Q: The target is a DUF2004 domain-containing protein from Fusobacterium sp., possibly a single domain of it, and the design is an 84-residue minibinder.

Target sequence: ITKEWVDFHLEELGEVIEEEGLLKECDKKLSLDRQVLSIIKLNRIGIYPEYEDYAIWDYILDDEISGEILVIVTDKNGEIVDITWES

Starting binder: RPHIEFSAKPLQEAIKTGDEKKIENALINIFEEVAKRFPSSKKYLETLKKLAKKIAEKAVEAIKEGKNPDLYIFVFQIEKYLNQ

The two are predicted to dock like this:
Amino acid sequence: ITKEWVDFHLEELGEVIEEEGLLKECDKKLSLDRQVLSIIKLNRIGIYPEYEDYAIWDYILDDEISGEILVIVTDKNGEIVDITWES
Amino acid sequence: RPHIEFSAKPLQEAIKTGDEKKIENALINIFEEVAKRFPSSKKYLETLKKLAKKIAEKAVEAIKEGKNPDLYIFVFQIEKYLNQ
Repeated sequence: ITKEWVDFHLEELGEVIEEEGLLKECDKKLSLDRQVLSIIKLNRIGIYPEYEDYAIWDYILDDEISGEILVIVTDKNGEIVDITWES
Repeated sequence: RPHIEFSAKPLQEAIKTGDEKKIENALINIFEEVAKRFPSSKKYLETLKKLAKKIAEKAVEAIKEGKNPDLYIFVFQIEKYLNQ
């Protein structure tokens, strides 16, 4: 899921990403997908106290450029139990 | 189904300072609010405060290594997915 989410942004929004200069300060030795991951931002945290999938951590590339959300799901110990893509 | 959603902005502002205690406190505030709204969750609060401390330490470590601290608070787990 993580690679697919990154690839979507590079394929569909690559021109906007370049125009806005979102990657200009990234380490150019990194692959493009790692450069994208180096700038994603945590946007929202959801807590489901009665569920094993206790927390969701919503990441975005930029709040004005993409509505696509990379979602990391963790338990109460902070262990990742899933990574999903929400629109 | 029952849940609480939090803006990440206070946590992000704390991460920008690089101050481990501010980062830890931003997360503790979230977990304490959950315990207030869902009193049955109070039994987990000590575990979650330990998690907050662990996350804060990893965020500061990520900053020192020049990595994205928002993502690298899950550093062991994220590196696994990134290296595959």

Where do they meet?

A: The binder's first strand pairs with the target strand around I45 and I47. Its helices cover target residues including L37, L42, W57 and the loop from K76 to I80. All structures and outcomes here come from prediction, not measurement, and real binding may differ. Each mutant is compared with the parent, the best design so far.

Q: What does P2->M/Y44->H do? The binder's loop residue P2 only grazes target residues I47 to Y51, and its helical Y44 rests on target K76.

A: The pair is predicted to boost binding and becomes the parent. M2 packs against target Y51, while H44 keeps the K76 contact. Methionine's longer reach may help, but neither edit can be credited separately.

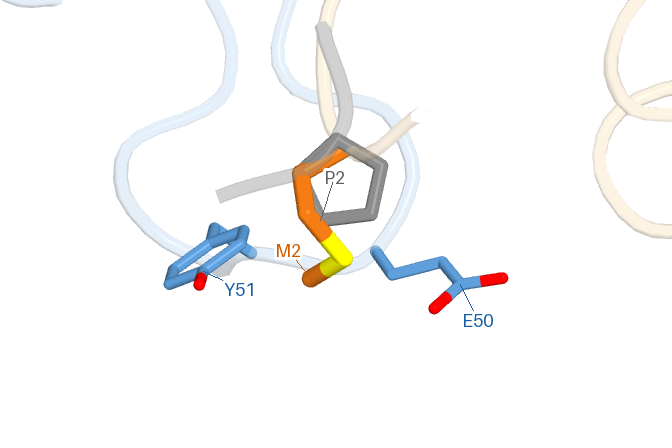
P2->M near target E50 and Y51, with the old side chain gray, the new one orange and target residues blue. In every panel, a dashed line is a polar contact in that particular model; the description keeps to bonds found in a majority of the models.

Q: In the binder's third helix, L51 lies against target N77 and G78. What about L51->I?

A: Predicted affinity decreases. I51 keeps only N77, and the binder also loses I55's contact with target W57, L48's with K76 and Q77's hydrogen bond to the I80 backbone. The reshaped side chain may shift how this helix sits.

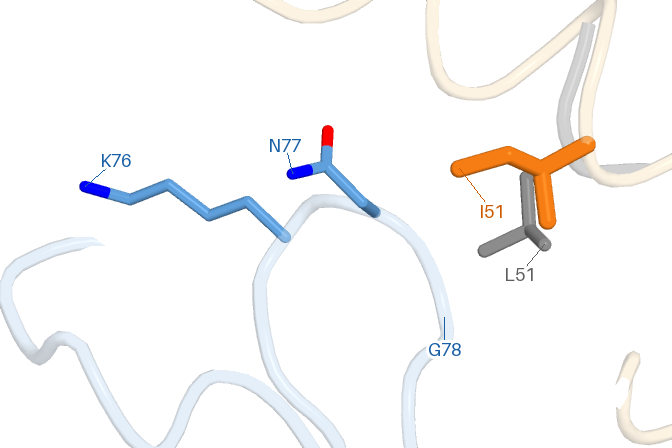
L51->I beside target K76, N77 and G78.

Q: A8, in the binder's first helix, touches target L42 and N43 and shares a backbone hydrogen bond with N43. How does A8->M fare?

A: It brings a large predicted loss. M8 extends to target R44 and I45, but the backbone bond disappears, as does binder L27's packing on target W57. The extra bulk probably holds the backbones apart.

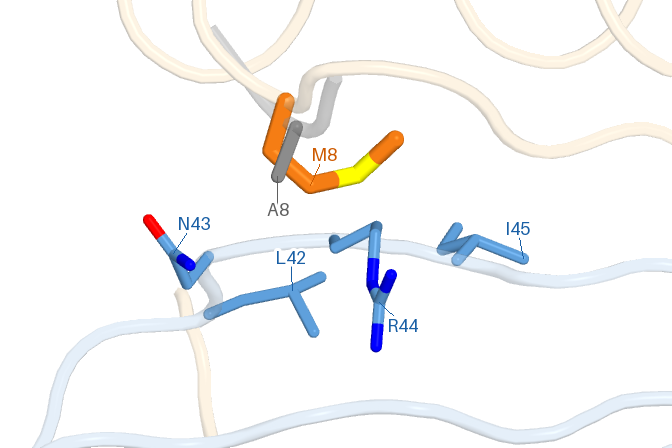
A8->M with target L42, N43, R44 and I45.

Q: The binder's loop residue N68 packs on target S38 and hydrogen-bonds to the backbone of L37, S38 and I40. And N68->Q?

A: That is expected to hurt. Q68 still touches S38 but makes none of those bonds. An added methylene probably carries the amide past the backbone groups that asparagine meets.

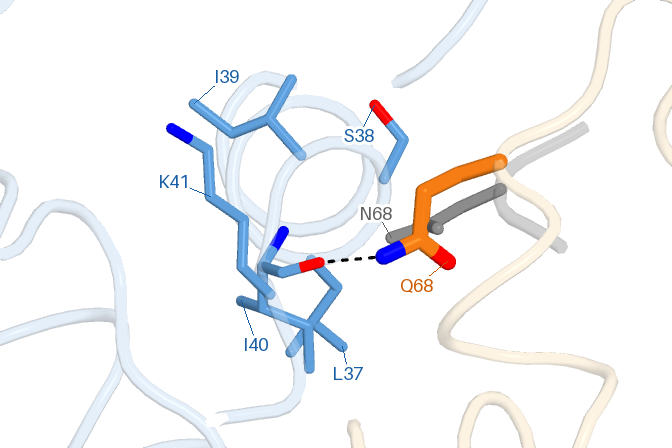
N68->Q alongside target residues L37 to K41.

Q: What happens with A8->L, replacing the alanine that touches target L42 and bonds to N43?

A: It is predicted to diminish binding sharply. Like methionine, leucine reaches target R44 and I45 while losing the N43 bond. Binder F6 and Q12 also lose their bonds to the target backbone, and L27 leaves W57. Crowding seems to disturb the strand pairing itself.

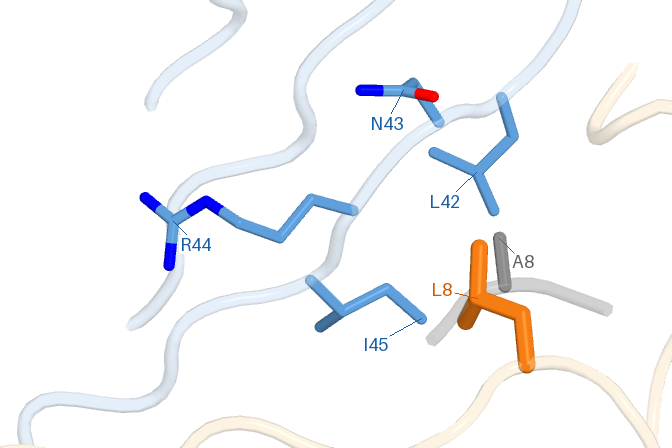
A8->L with target L42, N43, R44 and I45.

Q: In the binder's last helix, L82 contacts target R34 and L37. Does L82->I matter?

A: Predicted affinity is essentially unchanged, so the parent stays. I82 keeps L37 and gives up R34, suggesting that packing on R34 contributes little here.

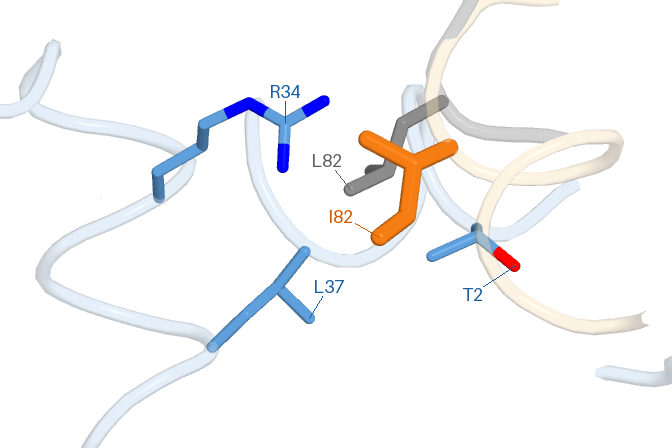
L82->I near target T2, R34 and L37.

Q: And A8->E, which puts a charge where the binder's alanine meets target L42 and N43?

A: This is a predicted loss, though milder than with methionine or leucine. E8 touches both residues but lacks the N43 backbone bond. All three larger side chains break that bond, which points to size as the shared problem.

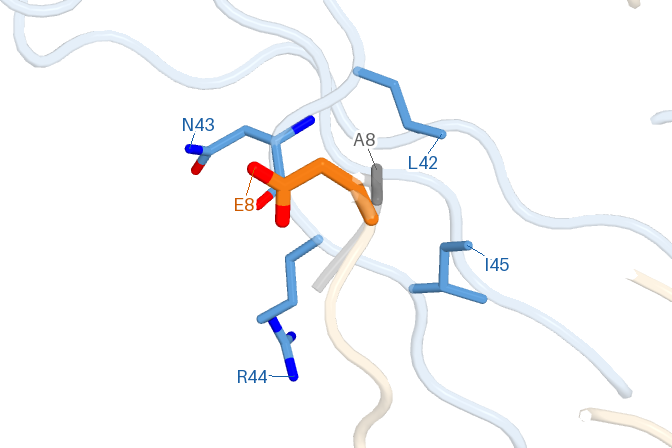
A8->E with target L42, N43, R44 and I45.

Q: I55, in the binder's third helix, packs against target W57. What comes of I55->D?

A: Predicted affinity decreases steeply. D55 has no stable target contact, and binder L27, L48 and L51 lose W57, K76 and G78 respectively. A short, charged side chain is costly to bury and probably cannot replace hydrophobic cover on the tryptophan.

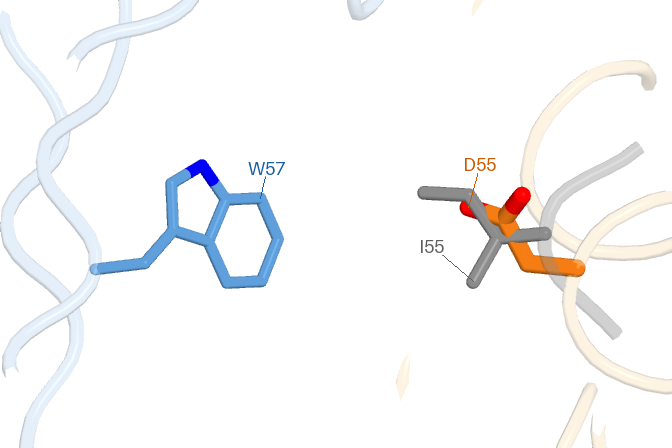
I55->D next to target W57.

Q: How about L51->F, an aromatic ring for the leucine on target N77 and G78?

A: The mutant is expected to hurt binding. F51 keeps G78 and trades N77 for W57, while binder I55 loses W57 and L71 loses target I40. The ring may displace a neighbor that fits better.

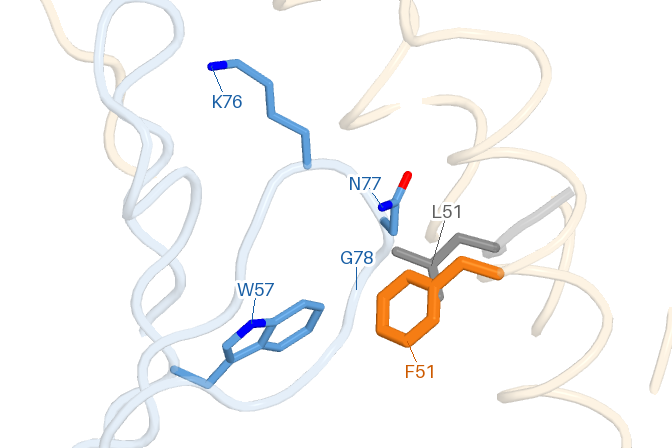
L51->F among target W57, K76, N77 and G78.

Q: And L51->V, shortening that same leucine on target N77 and G78?

A: No appreciable change is predicted, and the parent is kept. V51 touches only N77, and binder K54 gains a salt bridge with target E79. Isoleucine also gives up G78, so that contact cannot explain the difference. More plausibly, valine leaves binder I55 on W57, whereas isoleucine and phenylalanine dislodge it.

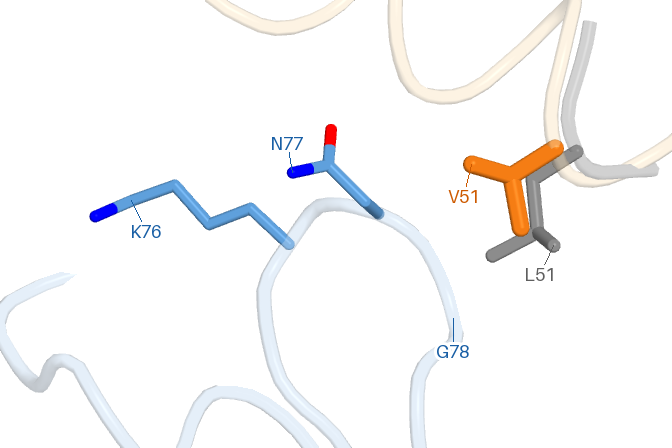
L51->V beside target K76, N77 and G78.

Q: F31, in the binder's second helix, brushes target I47 and Y54, and H44 sits on target K76. What does F31->D/H44->I give?

A: Together they are predicted to diminish binding. I44 keeps K76, but D31 has no lasting contact, and binder L27 and L48 lose W57 and K76. A charge replacing a ring may upset the local packing, though this mutant cannot separate the edits.

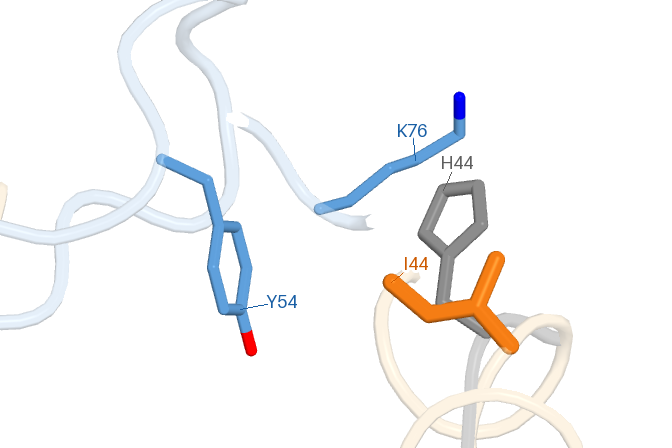
H44->I with target Y54 and K76.

Q: Q12, in the binder's first helix, hydrogen-bonds to the backbone of target L42. What about Q12->R?

A: That is a predicted gain, and the mutant becomes the parent. R12 keeps the bond, and binder K54 forms a salt bridge with target E79. Arginine is a good donor to backbone carbonyls, but the contacts do not settle the cause, since the same bridge appears with L51->V without a gain.

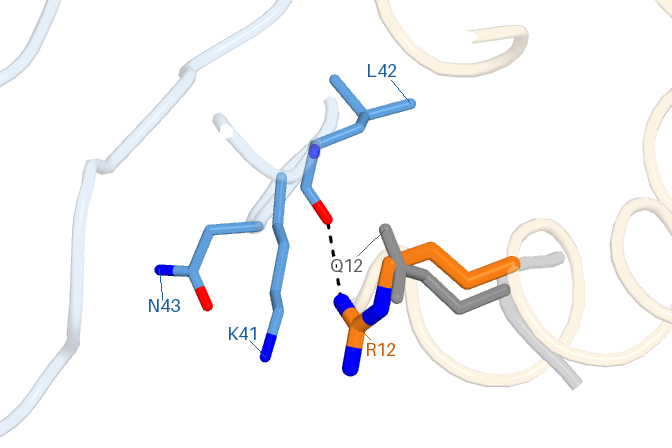
Q12->R near target K41, L42 and N43.

Q: The binder's I30, in its second helix, lightly touches target I45 and I47, while H44 packs on target K76. How does I30->G/H44->N do?

A: Predicted affinity decreases greatly. G30 makes no steady contact, and N44 leaves K76, only skimming target P49 and Y54. Binder F6 moves from target I47 to I45, and L27 and V34 lose W57 and P49. Glycine may weaken the helix and leave a cavity, but either edit could contribute.

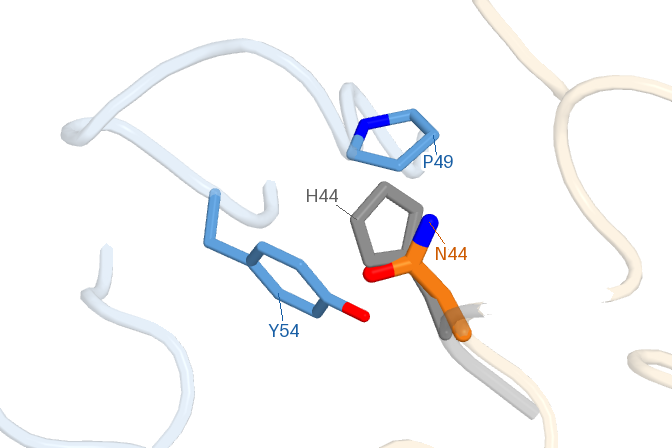
H44->N near target P49 and Y54, with the old binder superimposed on the new pose.

Q: In the binder's last helix, Y81 rests on target I80 and I83. What is the effect of Y81->L?

A: It is expected to help, and is carried into the parent. L81 keeps I83, packs against target T2 and hydrogen-bonds to it through its own backbone. Binder Q77 gives up target G78 and E79. The smaller side chain may let the helix settle toward T2.

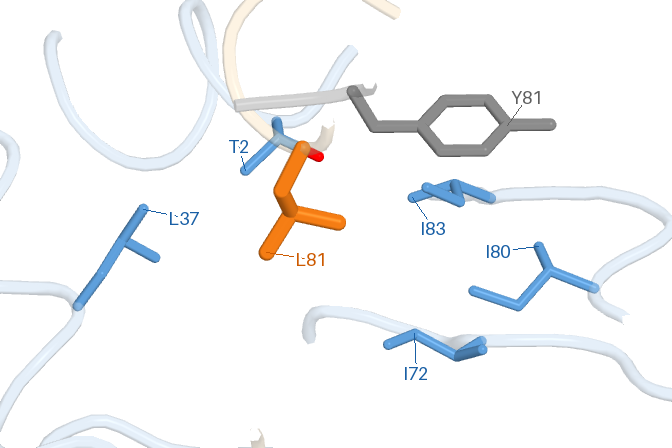
Y81->L among target T2, L37, I72, I80 and I83.

Q: On the binder's strand, E5 packs and forms a salt bridge with target R44, while F31 grazes target I47 and Y54. What of E5->G/F31->E?

A: The predicted loss is large. G5 has only faint contact with target R44 to G46, and E31 with Y54. The R44 bridge goes, along with binder K54's bridge to E79 and L71's packing on Y59. Lost charge pairing, a more flexible strand and the missing ring could all contribute.

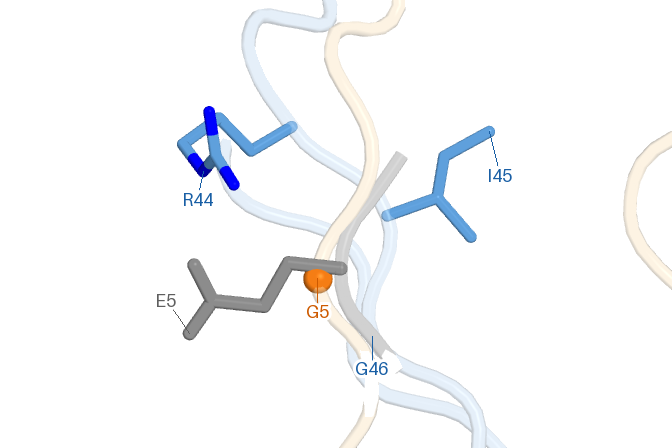
E5->G opposite target R44, I45 and G46.

Q: D70, in the binder's fourth helix, packs on target K41 and L42, bonds to the L42 backbone and uses its own backbone to bond to Y59. And D70->K?

A: This is predicted to diminish binding severely. K70 loses those bonds and just grazes target I40, K41 and Y59. Binder R12 ends up near the like-charged target K41, N68 loses its I40 bond and I55 leaves W57. Lysine cannot accept a hydrogen bond as aspartate does, and probably adds repulsion.

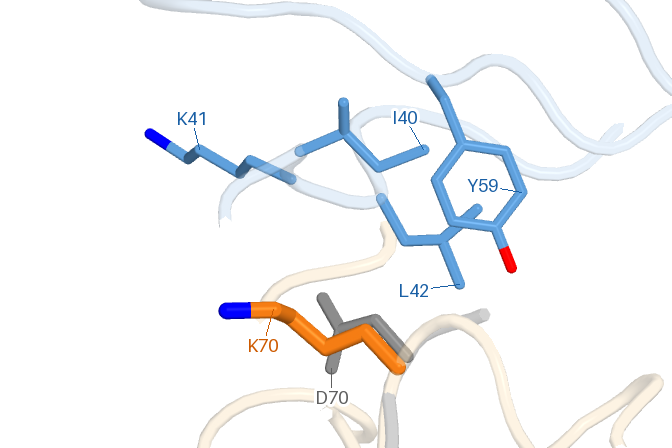
D70->K near target I40, K41, L42 and Y59.

Q: What does H44->I do alone, replacing the binder's histidine on target K76?

A: Predicted affinity holds about level, so the parent stands. I44 packs on target K76 and Y54, while binder V34 and L48 lose P49 and K76. This tolerance suggests that F31->D drives the loss in the earlier pair, although the parents differ.

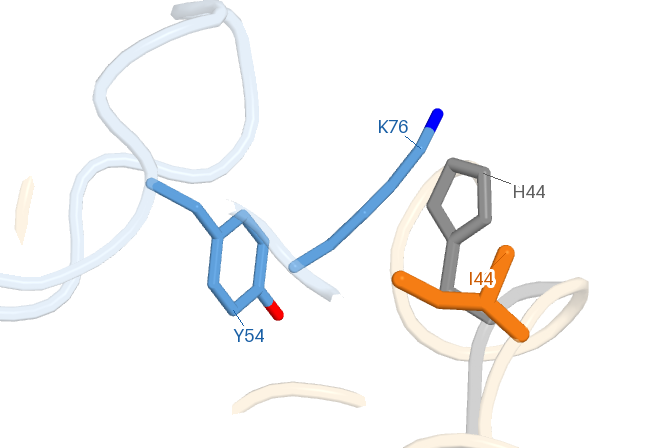
H44->I on its own, with target Y54 and K76.

Q: Which design comes out best overall?

A: The one carrying P2->M/Q12->R/Y44->H/Y81->L. It has a large predicted gain over the start and a confidently modelled interface.

Final binder: RMHIEFSAKPLREAIKTGDEKKIENALINIFEEVAKRFPSSKKHLETLKKLAKKIAEKAVEAIKEGKNPDLYIFVFQIEKLLNQ

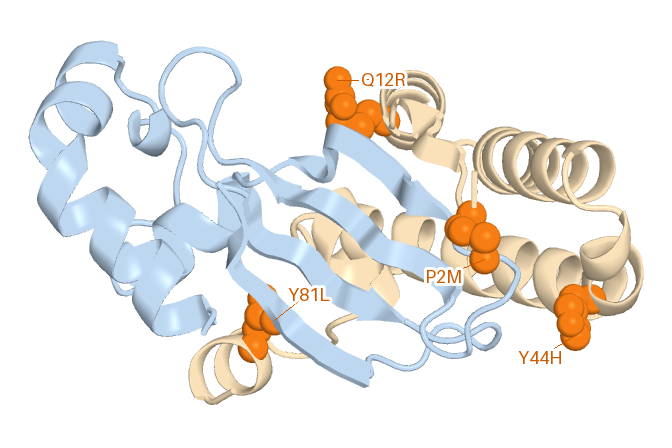
The final complex, with the target pale blue, the binder pale orange and side chains that differ from the start as orange spheres.

Q: What does this target want from a binder?

A: The predictions favor a close backbone fit, with binder I4 and F6 paired to target I47 and I45, and a small alanine at position 8 against N43. Around it they favor precisely placed polar groups on the binder: N68 for the target backbone from L37 to I40, D70 and R12 for L42, and probably E5 for R44.

They also favor hydrophobic cover on target W57, supplied by binder L27, I55 and F74. Every mutant that pulls L27 or I55 away shows a predicted loss. Leucine suits binder position 81 near target T2 and I83, and M2 with H44 is favored as a pair. There is some latitude for valine at binder position 51 and isoleucine at 44 or 82.

The predictions argue against bulk at binder position 8, isoleucine or phenylalanine at 51, aspartate at 55, a longer amide at 68 and lysine at 70. Glycine at 5 or 30 and acids at 31 also look risky, though they appear only in paired edits.